Design review of an antibody Fv against a bacterial mannose-6-phosphate isomerase type II C-terminal domain-containing protein

Target sequence: MANRVERPWGWFENLGSGDGYQVKRLCIHAGQRISLQRHRHRLEHWVVVAGDGELECDGERIAAAPGTTLLVPCGAIHRASAGPSDLLIVEVQRGDLLSEDDIERLADDYQRAPQP

Starting Fv, with VH and VL each numbered sequentially: VH: DVQLQESGPSLVKPSQTLSLTCSVTGDSIEYEPLSWIRKFPGNRLEYMGYVSYGGSTKYNPSLKSRISITRDTSKNQYYLDLNSVTTEDTATYYCANGLLDYWGQGTLVTVSA VL: DIVLTQSPATLSVTPGNSVSLSCRASQSVKVFLHWYQQKSHESPRLLIKYASRRVSGIPSRFRGRGRGTRFRLSINSVETEDFGMYFCQQDRIFPDTFGGGTKLEIK

Predicted starting complex, target first:
């Protein structure tokens, strides 16, 4: 796949899109996690397809394993963390505005979030 | 379609807590946050804050620790508490969904001795 | 907080003429700028979302444009039901803020 977007925690790639939705695949490298974040203009459906780790949404934490699913409502604070192996997630984003400009980072291991 | 309706007292004395309820009927607003907005005399609108479907909140810093927004999903109800009110809190209070495309009819709350 | 400055404060127009309302943000809100109409004793009604996207059911005579700090709402051939208050709102940088409004009234 030549369309991967590299990030400090791993990568993502866009698998397809249509009116009101976009499909991405994320790889979170072992021991890494995406920023603690929220976005107000879209919701996300996550399906773990490989690996292990933890998913968090609005304070609820669940173990990530192949087949684990999570719906991330608009405005919900969420994060995915990889355990000892790379964590692979397929996500469907749904909303009227599907843009990274919608992301608010609350905490980030790579200093991409606003500091107090 | 979604219908939102505010309810609560129309008169509150200074230093008391203003408590309002937003009832959601018709279609559900599942997976969307619920917002509170107020309109002061003179047509100034102020966004007060929201509660996400899962219970996370975010509040306008201008309200500091005076504001609390909570929900009871079993009743499809959302609540606004505003502590230590003054006459400057006199306003029409609205609930709305997270994208502010569905609004309640609003309820006027007057803060007066 | 992001300050949204709307101008003019009042706009008098004869039905059939076209108008343009201005909203200026104190810093960039990208496309996270929305337009509302509010008539007396009614709740706000969303007209345009994300600067230019008309909400379903809103007449095509309403058009929004802009990005960043400067936005306009145009109403081609104003009709009598269009009179009332118009507000812009941003939700790019919390807290959300609203403009002071433009009153559209009959000339």
């Amino acid at each position: 796949m030549a369309n991967r977007v590299e990030r400090p925690w791993g990568w993502f790639e866009n698998l397809g899109s249509g009116d009101g939705y976009q499909v991405k695949r994320l790889c979170i490298h072992a021991g890494q996690r995406i920023s603690l974040q929220r976005h107000r203009h879209r919701l996300e459906h996550w399906v773990v397809v490989a690996g292990d780790g933890e998913l968090e949404c609005d304070g609820e934490r669940i173990a990530a394993a192949p087949g684990t699913t999570l719906l991330v409502p608009c405005g919900a604070i969420h994060r995915a963390s990889a355990g000892p192996s790379d964590l692979l997630i397929v996500e469907v984003q749904r909303g009227d505005l599907l843009s990274e400009d919608d992301i608010e980072r609350l905490a980030d291991d790579y200093q991409r979030a606003p500091q107090p | 379609d979604v219908q939102l309706q505010e309810s609560g007292p129309s008169l509150v004395k200074p230093s008391q807590t203003l408590s309002l309820t937003c009832s959601v009927t018709g279609d559900s607003i599942e997976y969307e946050p619920l917002s509170w907005i107020r309109k002061f005399p003179g047509n100034r609108l102020e966004y007060m804050g929201y509660v996400s479907y899962g219970g996370s909140t975010k509040y306008n810093p201008s309200l500091k620790s005076r504001i609390s927004i909570t929900r009871d999903t079993s009743k499809n109800q959302y609540y606004l508490d505003l502590n230590s009110v003054t006459t400057e809190d006199t306003a029409t209070y609205y609930c709305a969904n997270g994208l502010l495309d569905y609004w309640g009819q609003g309820t006027l709350v007057t803060v007066s001795a | 907080d992001i300050v949204l400055t709307q101008s003019p404060a009042t706009l008098s127009v004869t039905p059939g003429n076209s108008v343009s309302l201005s909203c200026r943000a104190s810093q960039s809100v990208k496309v996270f700028l929305h337009w509302y109409q509010q008539k007396s004793h009614e709740s706000p009604r969303l007209l345009i979302k994300y600067a230019s996207r008309r909400v379903s059911g809103i007449p095509s005579r309403f058009r929004g444009r802009g990005r960043g700090t400067r936005f306009r709402l145009s109403i081609n051939s104003v009709e009598t039901e269009d009179f009332g208050m118009y507000f812009c709102q941003q939700d790019r940088i919390f807290p959300d803020t609203f403009g002071g409004g433009t009153k559209l009234e009959i000339k």

All structures and outcomes here are computed predictions, and none has been confirmed by experiment.

Round 1 combined VL H34M, K49R and R92H. VL K49, a framework residue, had formed a salt bridge with target D96, while VL H34 and R92 only grazed target H41 and D101, respectively. The combination was likely a large setback. No reliable binding pose emerged, so no single mutation could be blamed, and the starting design remained the parent.

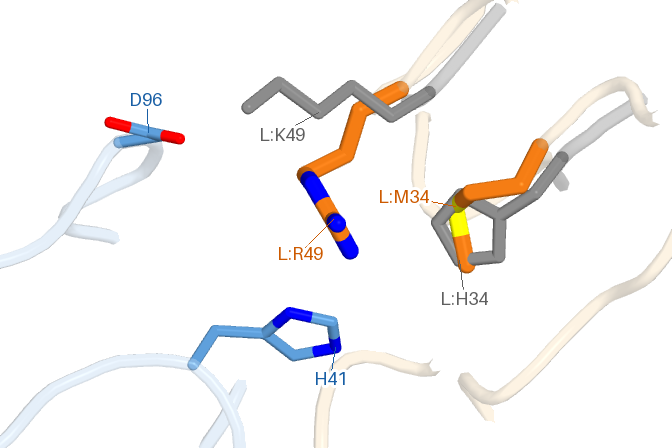
VL K49R and H34M near target H41 and D96, with old side chains in gray, new ones in orange and target residues in blue. Here and below, any dashes link polar atoms that lie close in one sampled model; the text counts only contacts that most of the models share.

Round 2 made VH L99I in CDR-H3, where the leucine lay against target H41. The modelled interface was plausibly as stable as before, and the parent was retained. The isoleucine left H41 and only brushed target D96, suggesting that this packing contributed little.

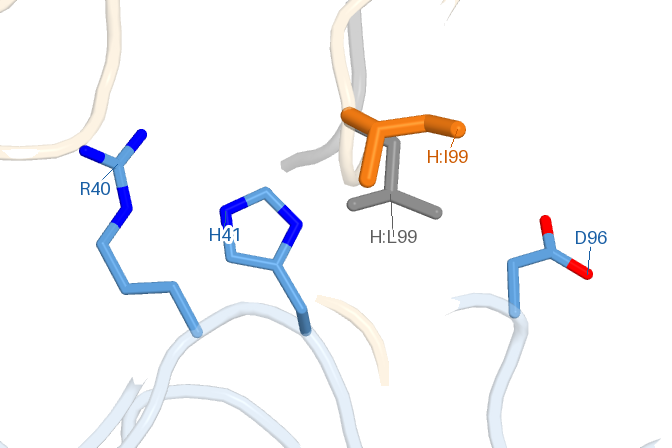
VH L99I with target R40, H41 and D96.

Round 3 made VH S56L in CDR-H2. The serine had hydrogen-bonded to target D58 and rested against I77. Relative to the parent, the mutation was predicted to strongly disfavor complex formation and was dropped. The Fv could not be placed with confidence, perhaps because leucine has no hydroxyl to offer the D58 carboxylate.

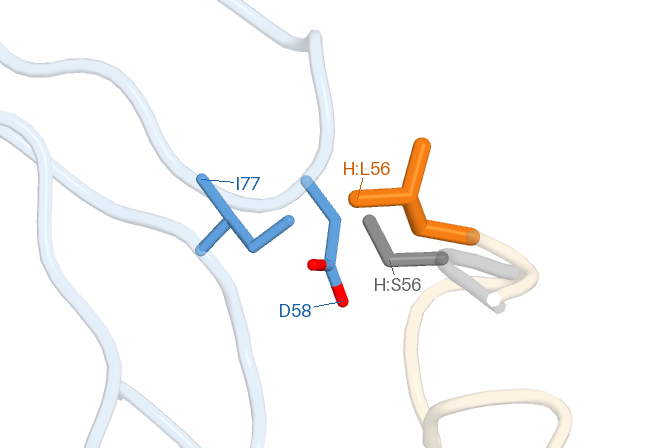
VH S56L with target D58 and I77.

Round 4 paired VH I29L in CDR-H1 with VH D101S in CDR-H3. Neither original residue touched the target consistently. In the prediction the change seemed to help, and it became the parent. Both new residues also lacked steady contact, but VH Y50 now lay against target R40 and the VH T57 backbone hydrogen-bonded to target R38. The benefit may have been indirect and could not be assigned to either mutation.

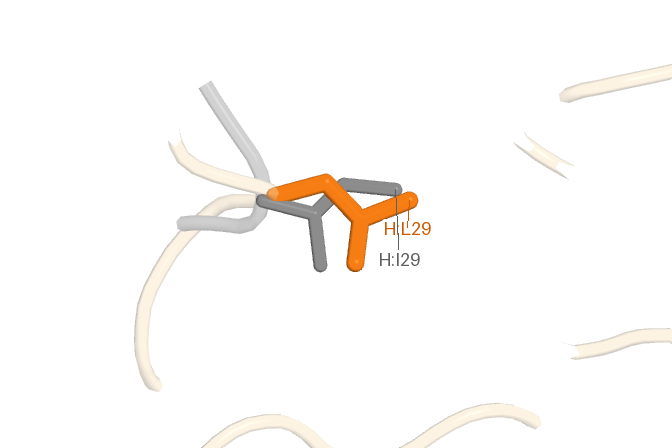
VH I29L, with no target residue near enough to draw.

Round 5 made VL D91H in CDR-L3, replacing an aspartate that hydrogen-bonded to target H41. The variant showed a large loss in predicted affinity and was discarded. The histidine packed against and hydrogen-bonded to both target R40 and H41, but VH Y50 lost R40 and VL F32 lost target D102. A small acidic side chain probably suited the surroundings of R40 better than a ring.

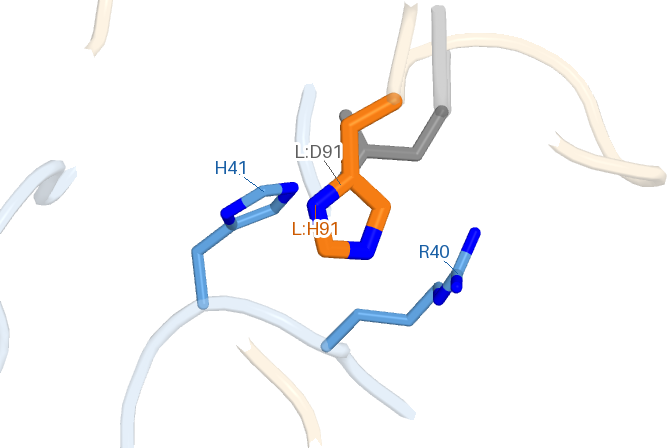
VL D91H with target R40 and H41.

Round 6 combined VH G98E and L99Y in CDR-H3. The glycine had skimmed target R40, and the leucine had contacted H41. The pair was likely a major setback and was not kept. With no dependable pose, the contacts gave no explanation, though enlarging two adjacent residues may have crowded the loop.

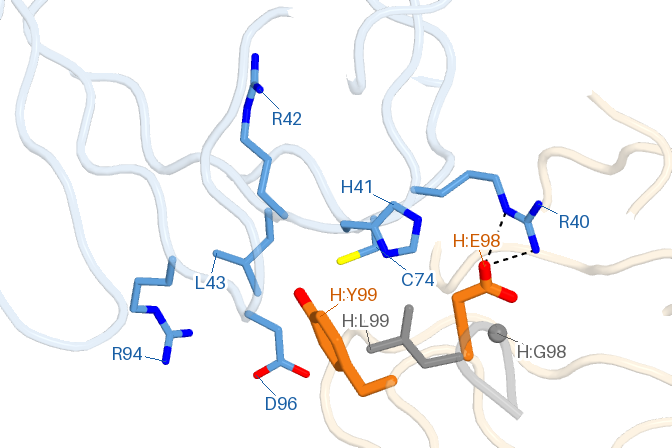
VH G98E and L99Y with nearby target residues, including R40, H41 and D96.

Round 7 joined VL F32K in CDR-L1 with VL R53N in CDR-L2. The phenylalanine had sat against target H41, L97, D101 and D102, and the arginine had hydrogen-bonded to the target D96 backbone. The modelled interface was plausibly much less stable, so the parent stood. The lysine kept L97 and formed a salt bridge with D102, but the asparagine had no lasting contact, and VL Y50 stopped packing against H41. The new charge pair apparently could not offset the combined losses.

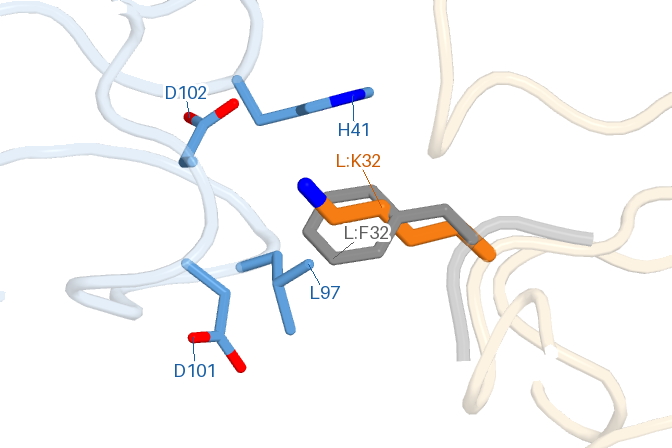
VL F32K with target H41, L97, D101 and D102.

Round 8 made VH S56F, again replacing the serine that engaged target D58 and I77. Compared with the parent, it seemed to disfavor the modelled complex and was rejected. The ring lay against both residues without a hydrogen bond, and the VH G54 backbone also lost its bond to D58. Since the smaller leucine had fared poorly too, the missing hydroxyl was a likelier common cause than size alone.

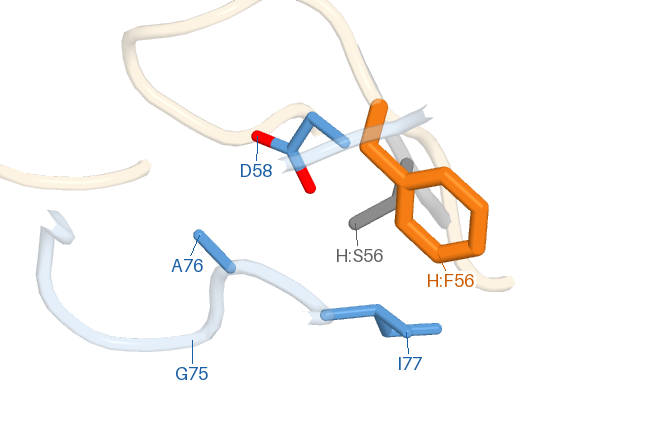
VH S56F with target D58, G75, A76 and I77.

Round 9 paired VH Y31F in CDR-H1 with VL Y50L in CDR-L2. VH Y31 had touched target L71 and P73 and shared a backbone hydrogen bond with C74. VL Y50 had hydrogen-bonded to target H41 and covered H41, D96 and L97. The change seemed to hurt predicted binding and was set aside. VH F31 preserved its contacts, whereas VL L50 lost H41. That pointed toward the VL mutation, although neither was tested alone.

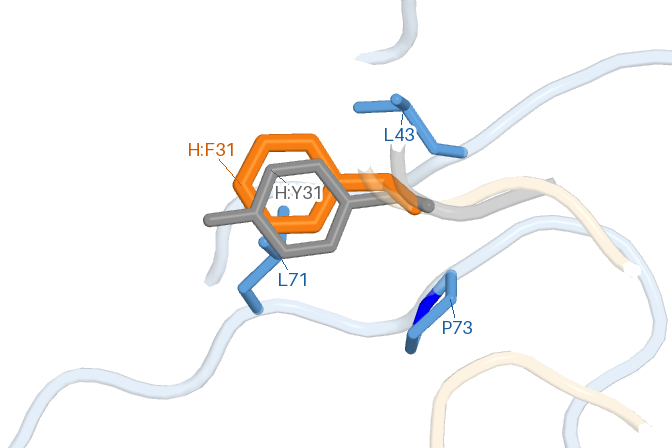
VH Y31F with target L43, L71 and P73.

Round 10 combined VH K58F with VL S52T and F94L. VH K58, in CDR-H2, had formed a salt bridge with target E104 but lay against the like-charged R38. VL F94, in CDR-L3, had grazed target R40, and VL S52 had no regular contact. The variant showed a gain in predicted affinity and became the parent. VH F58 packed against R38 and VL L94 against R40, while VH Y50 traded R40 for target G75. Relief of charge repulsion and closer packing may together have outweighed the lost salt bridge.

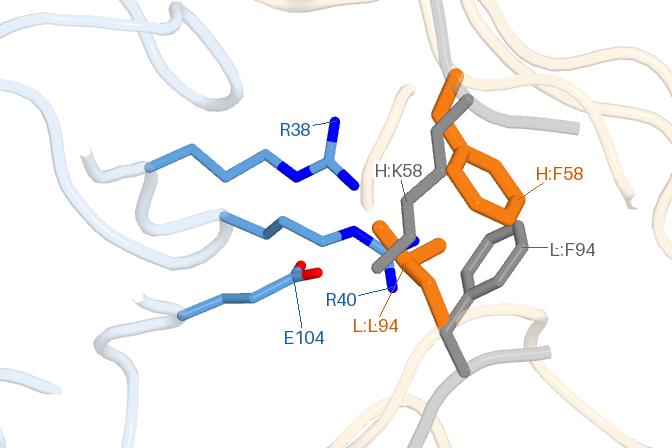
VH K58F and VL F94L with target R38, R40 and E104.

Round 11 made VL Y50R, replacing the tyrosine that spanned target H41, D96 and L97. This was likely a setback, and the parent was unchanged. The arginine formed a salt bridge with target D96 and bonded to its backbone, but it gave up H41, and VL R53 lost its own bond to that backbone. As with leucine here, losing H41 was a plausible cost.

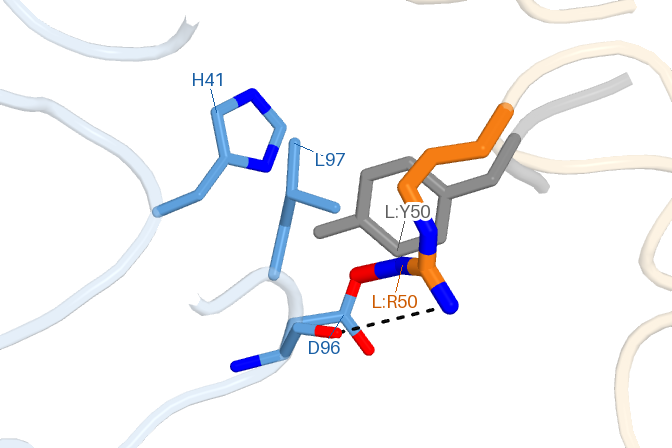
VL Y50R with target H41, D96 and L97.

Round 12 combined VH P33G and L34V in CDR-H1. The proline had rested on target C74, while the leucine had no persistent contact. The modelled interface was plausibly more stable, and both mutations were carried forward. Neither new residue held a target contact, but VH Y50 gained a hydrogen bond to target R38. VH S56 reached target A76 and made a backbone bond to D58 as VH G54 lost one. The altered loop may have let neighboring CDR-H2 settle more favorably.

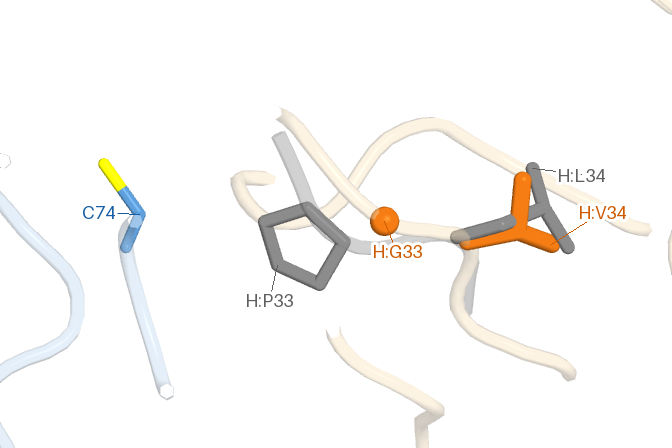
VH P33G and L34V with target C74.

Round 13 made VH S52W and G54N in CDR-H2. The serine had hydrogen-bonded to target D58, which the glycine only just reached. Relative to the parent, the pair was predicted to strongly disfavor complex formation and was dropped. The tryptophan lay against target P73, the asparagine brushed it, and VH Y50 lost target R38 and G75. The added bulk probably displaced the loop from its polar partners.

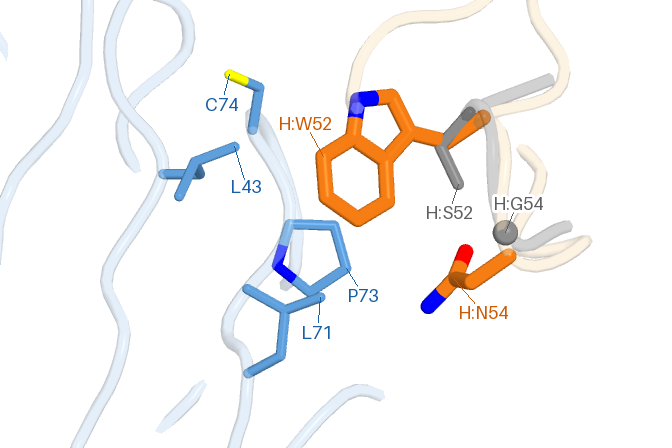
VH S52W and G54N near target L43, L71, P73 and C74, with the old binder overlaid on the new pose.

Round 14 combined VL D91R and L94E in CDR-L3. The aspartate had bonded to target H41, and the leucine had leaned on R40. The change seemed to hurt predicted binding badly and was not adopted. No trustworthy pose was available to explain it. A positive charge near R40 may have been unfavorable, and both replacements tried for VL D91 removed its acid.

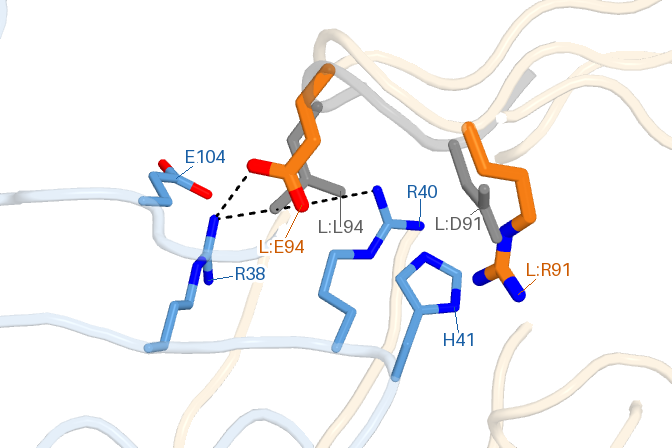
VL D91R and L94E with target R38, R40, H41 and E104.

Round 15 paired VH Y50R and S56G in CDR-H2. The tyrosine had hydrogen-bonded to target R38 and the G75 backbone, and the serine had engaged target D58, A76 and I77. The variant showed a large loss in computed affinity, leaving the parent in place. The arginine kept G75 but sat close to target R38 and R40, while the glycine scarcely reached D58. Charge repulsion and the missing hydroxyl could both have contributed.

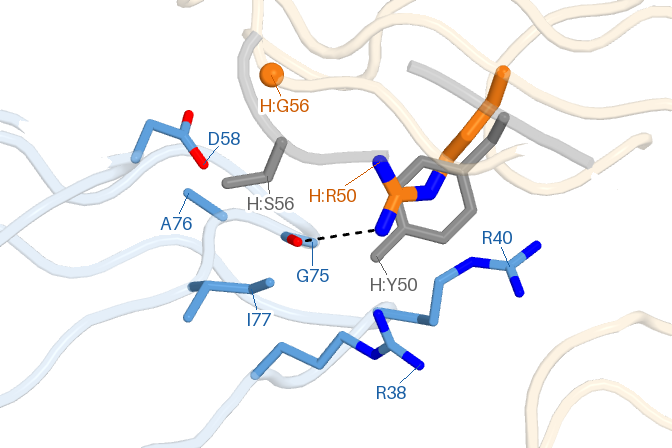
VH Y50R and S56G with target R38, R40, D58, G75, A76 and I77.

Round 16 made VL D96Y in CDR-L3, where the aspartate had formed a salt bridge with target R40. The mutation was likely a setback and was not retained. The tyrosine lay against R40, and VL L94 lost its contact there. VL D91 picked up a salt bridge to R40, but this apparently did not replace the original arrangement.

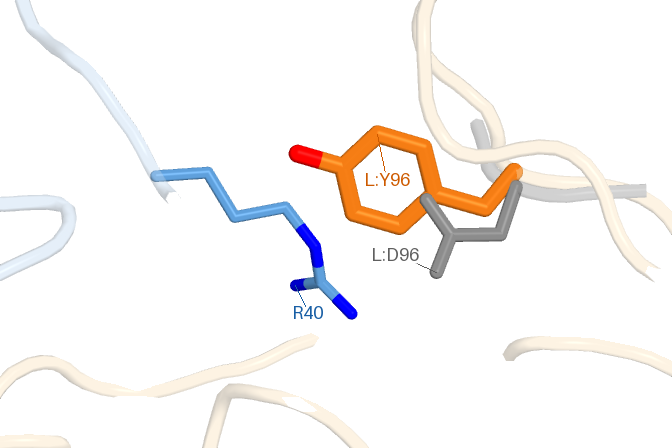
VL D96Y with target R40.

Round 17 repeated VL Y50R on the newer parent, whose tyrosine still touched target H41, D96 and L97. The modelled interface was plausibly less stable, and the tyrosine stayed. Arginine again exchanged H41 for a salt bridge with target D96, and VH G98 and L99 lost their contacts with target R40. The repeat supported the inference that this position should engage H41.

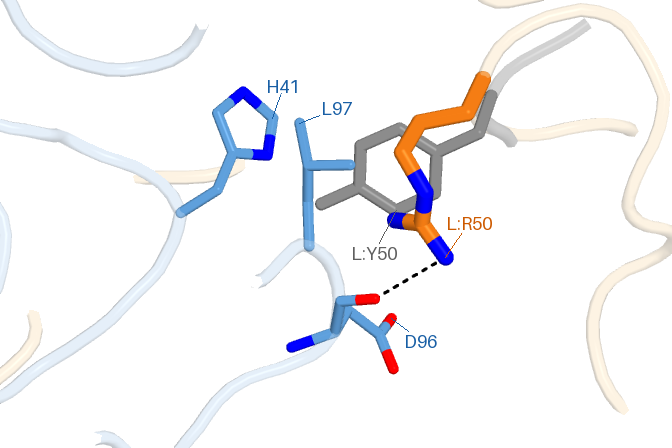
VL Y50R beside target H41, D96 and L97.

Round 18 made VH E30K in CDR-H1, where the glutamate had lightly touched target R94. Relative to the parent, it seemed to favor formation of the modelled complex and was kept. The lysine made no consistent target contact, so the contacts did not explain the gain.

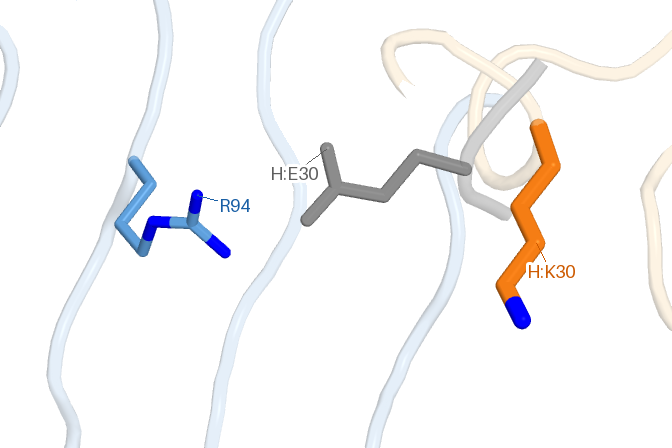
VH E30K with target R94.

The round 18 design was the best overall. It carried VH I29L, E30K, P33G, L34V, K58F and D101S with VL S52T and F94L, and it was predicted to be far better than the start, with a confidently modelled interface.

Final Fv: VH: DVQLQESGPSLVKPSQTLSLTCSVTGDSLKYEGVSWIRKFPGNRLEYMGYVSYGGSTFYNPSLKSRISITRDTSKNQYYLDLNSVTTEDTATYYCANGLLSYWGQGTLVTVSA VL: DIVLTQSPATLSVTPGNSVSLSCRASQSVKVFLHWYQQKSHESPRLLIKYATRRVSGIPSRFRGRGRGTRFRLSINSVETEDFGMYFCQQDRILPDTFGGGTKLEIK

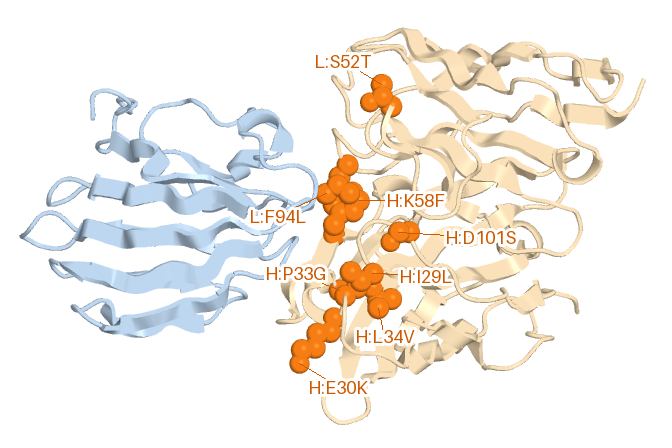
The final complex, with the target in pale blue, the binder in pale orange and side chains that differ from the start as orange spheres.

Around target R38, R40 and H41, the predictions favored aromatic, aliphatic and acidic partners. R38 took a hydrogen bond from VH Y50 and packing from the uncharged VH F58. R40 paired with VL D96, lay against VL L94 and VH L99, and hydrogen-bonded to VH Y47 and the VH G98 backbone. H41 was best served by an aspartate at VL 91, a tyrosine at VL 50 and probably a ring at VL 32.

At target D58, they favored small hydroxyl side chains at VH 56 and, less directly tested, VH 52. Aromatic VH Y31 and Y53 covered the hydrophobic patch of target L43, L71 and P73. Basic residues sat at the acidic edge, with VL K30 at target D101 and VL K49 and R53 at target D96.

The predictions argued against positive charge beside target R38 and R40, bulky replacements for the serines at D58, removal of the CDR-L3 acids, and trading aromatic contact with H41 for a salt bridge. They favored preserving that core and varying its surroundings, since most retained mutations, including all those in CDR-H1, made no steady contact with the target.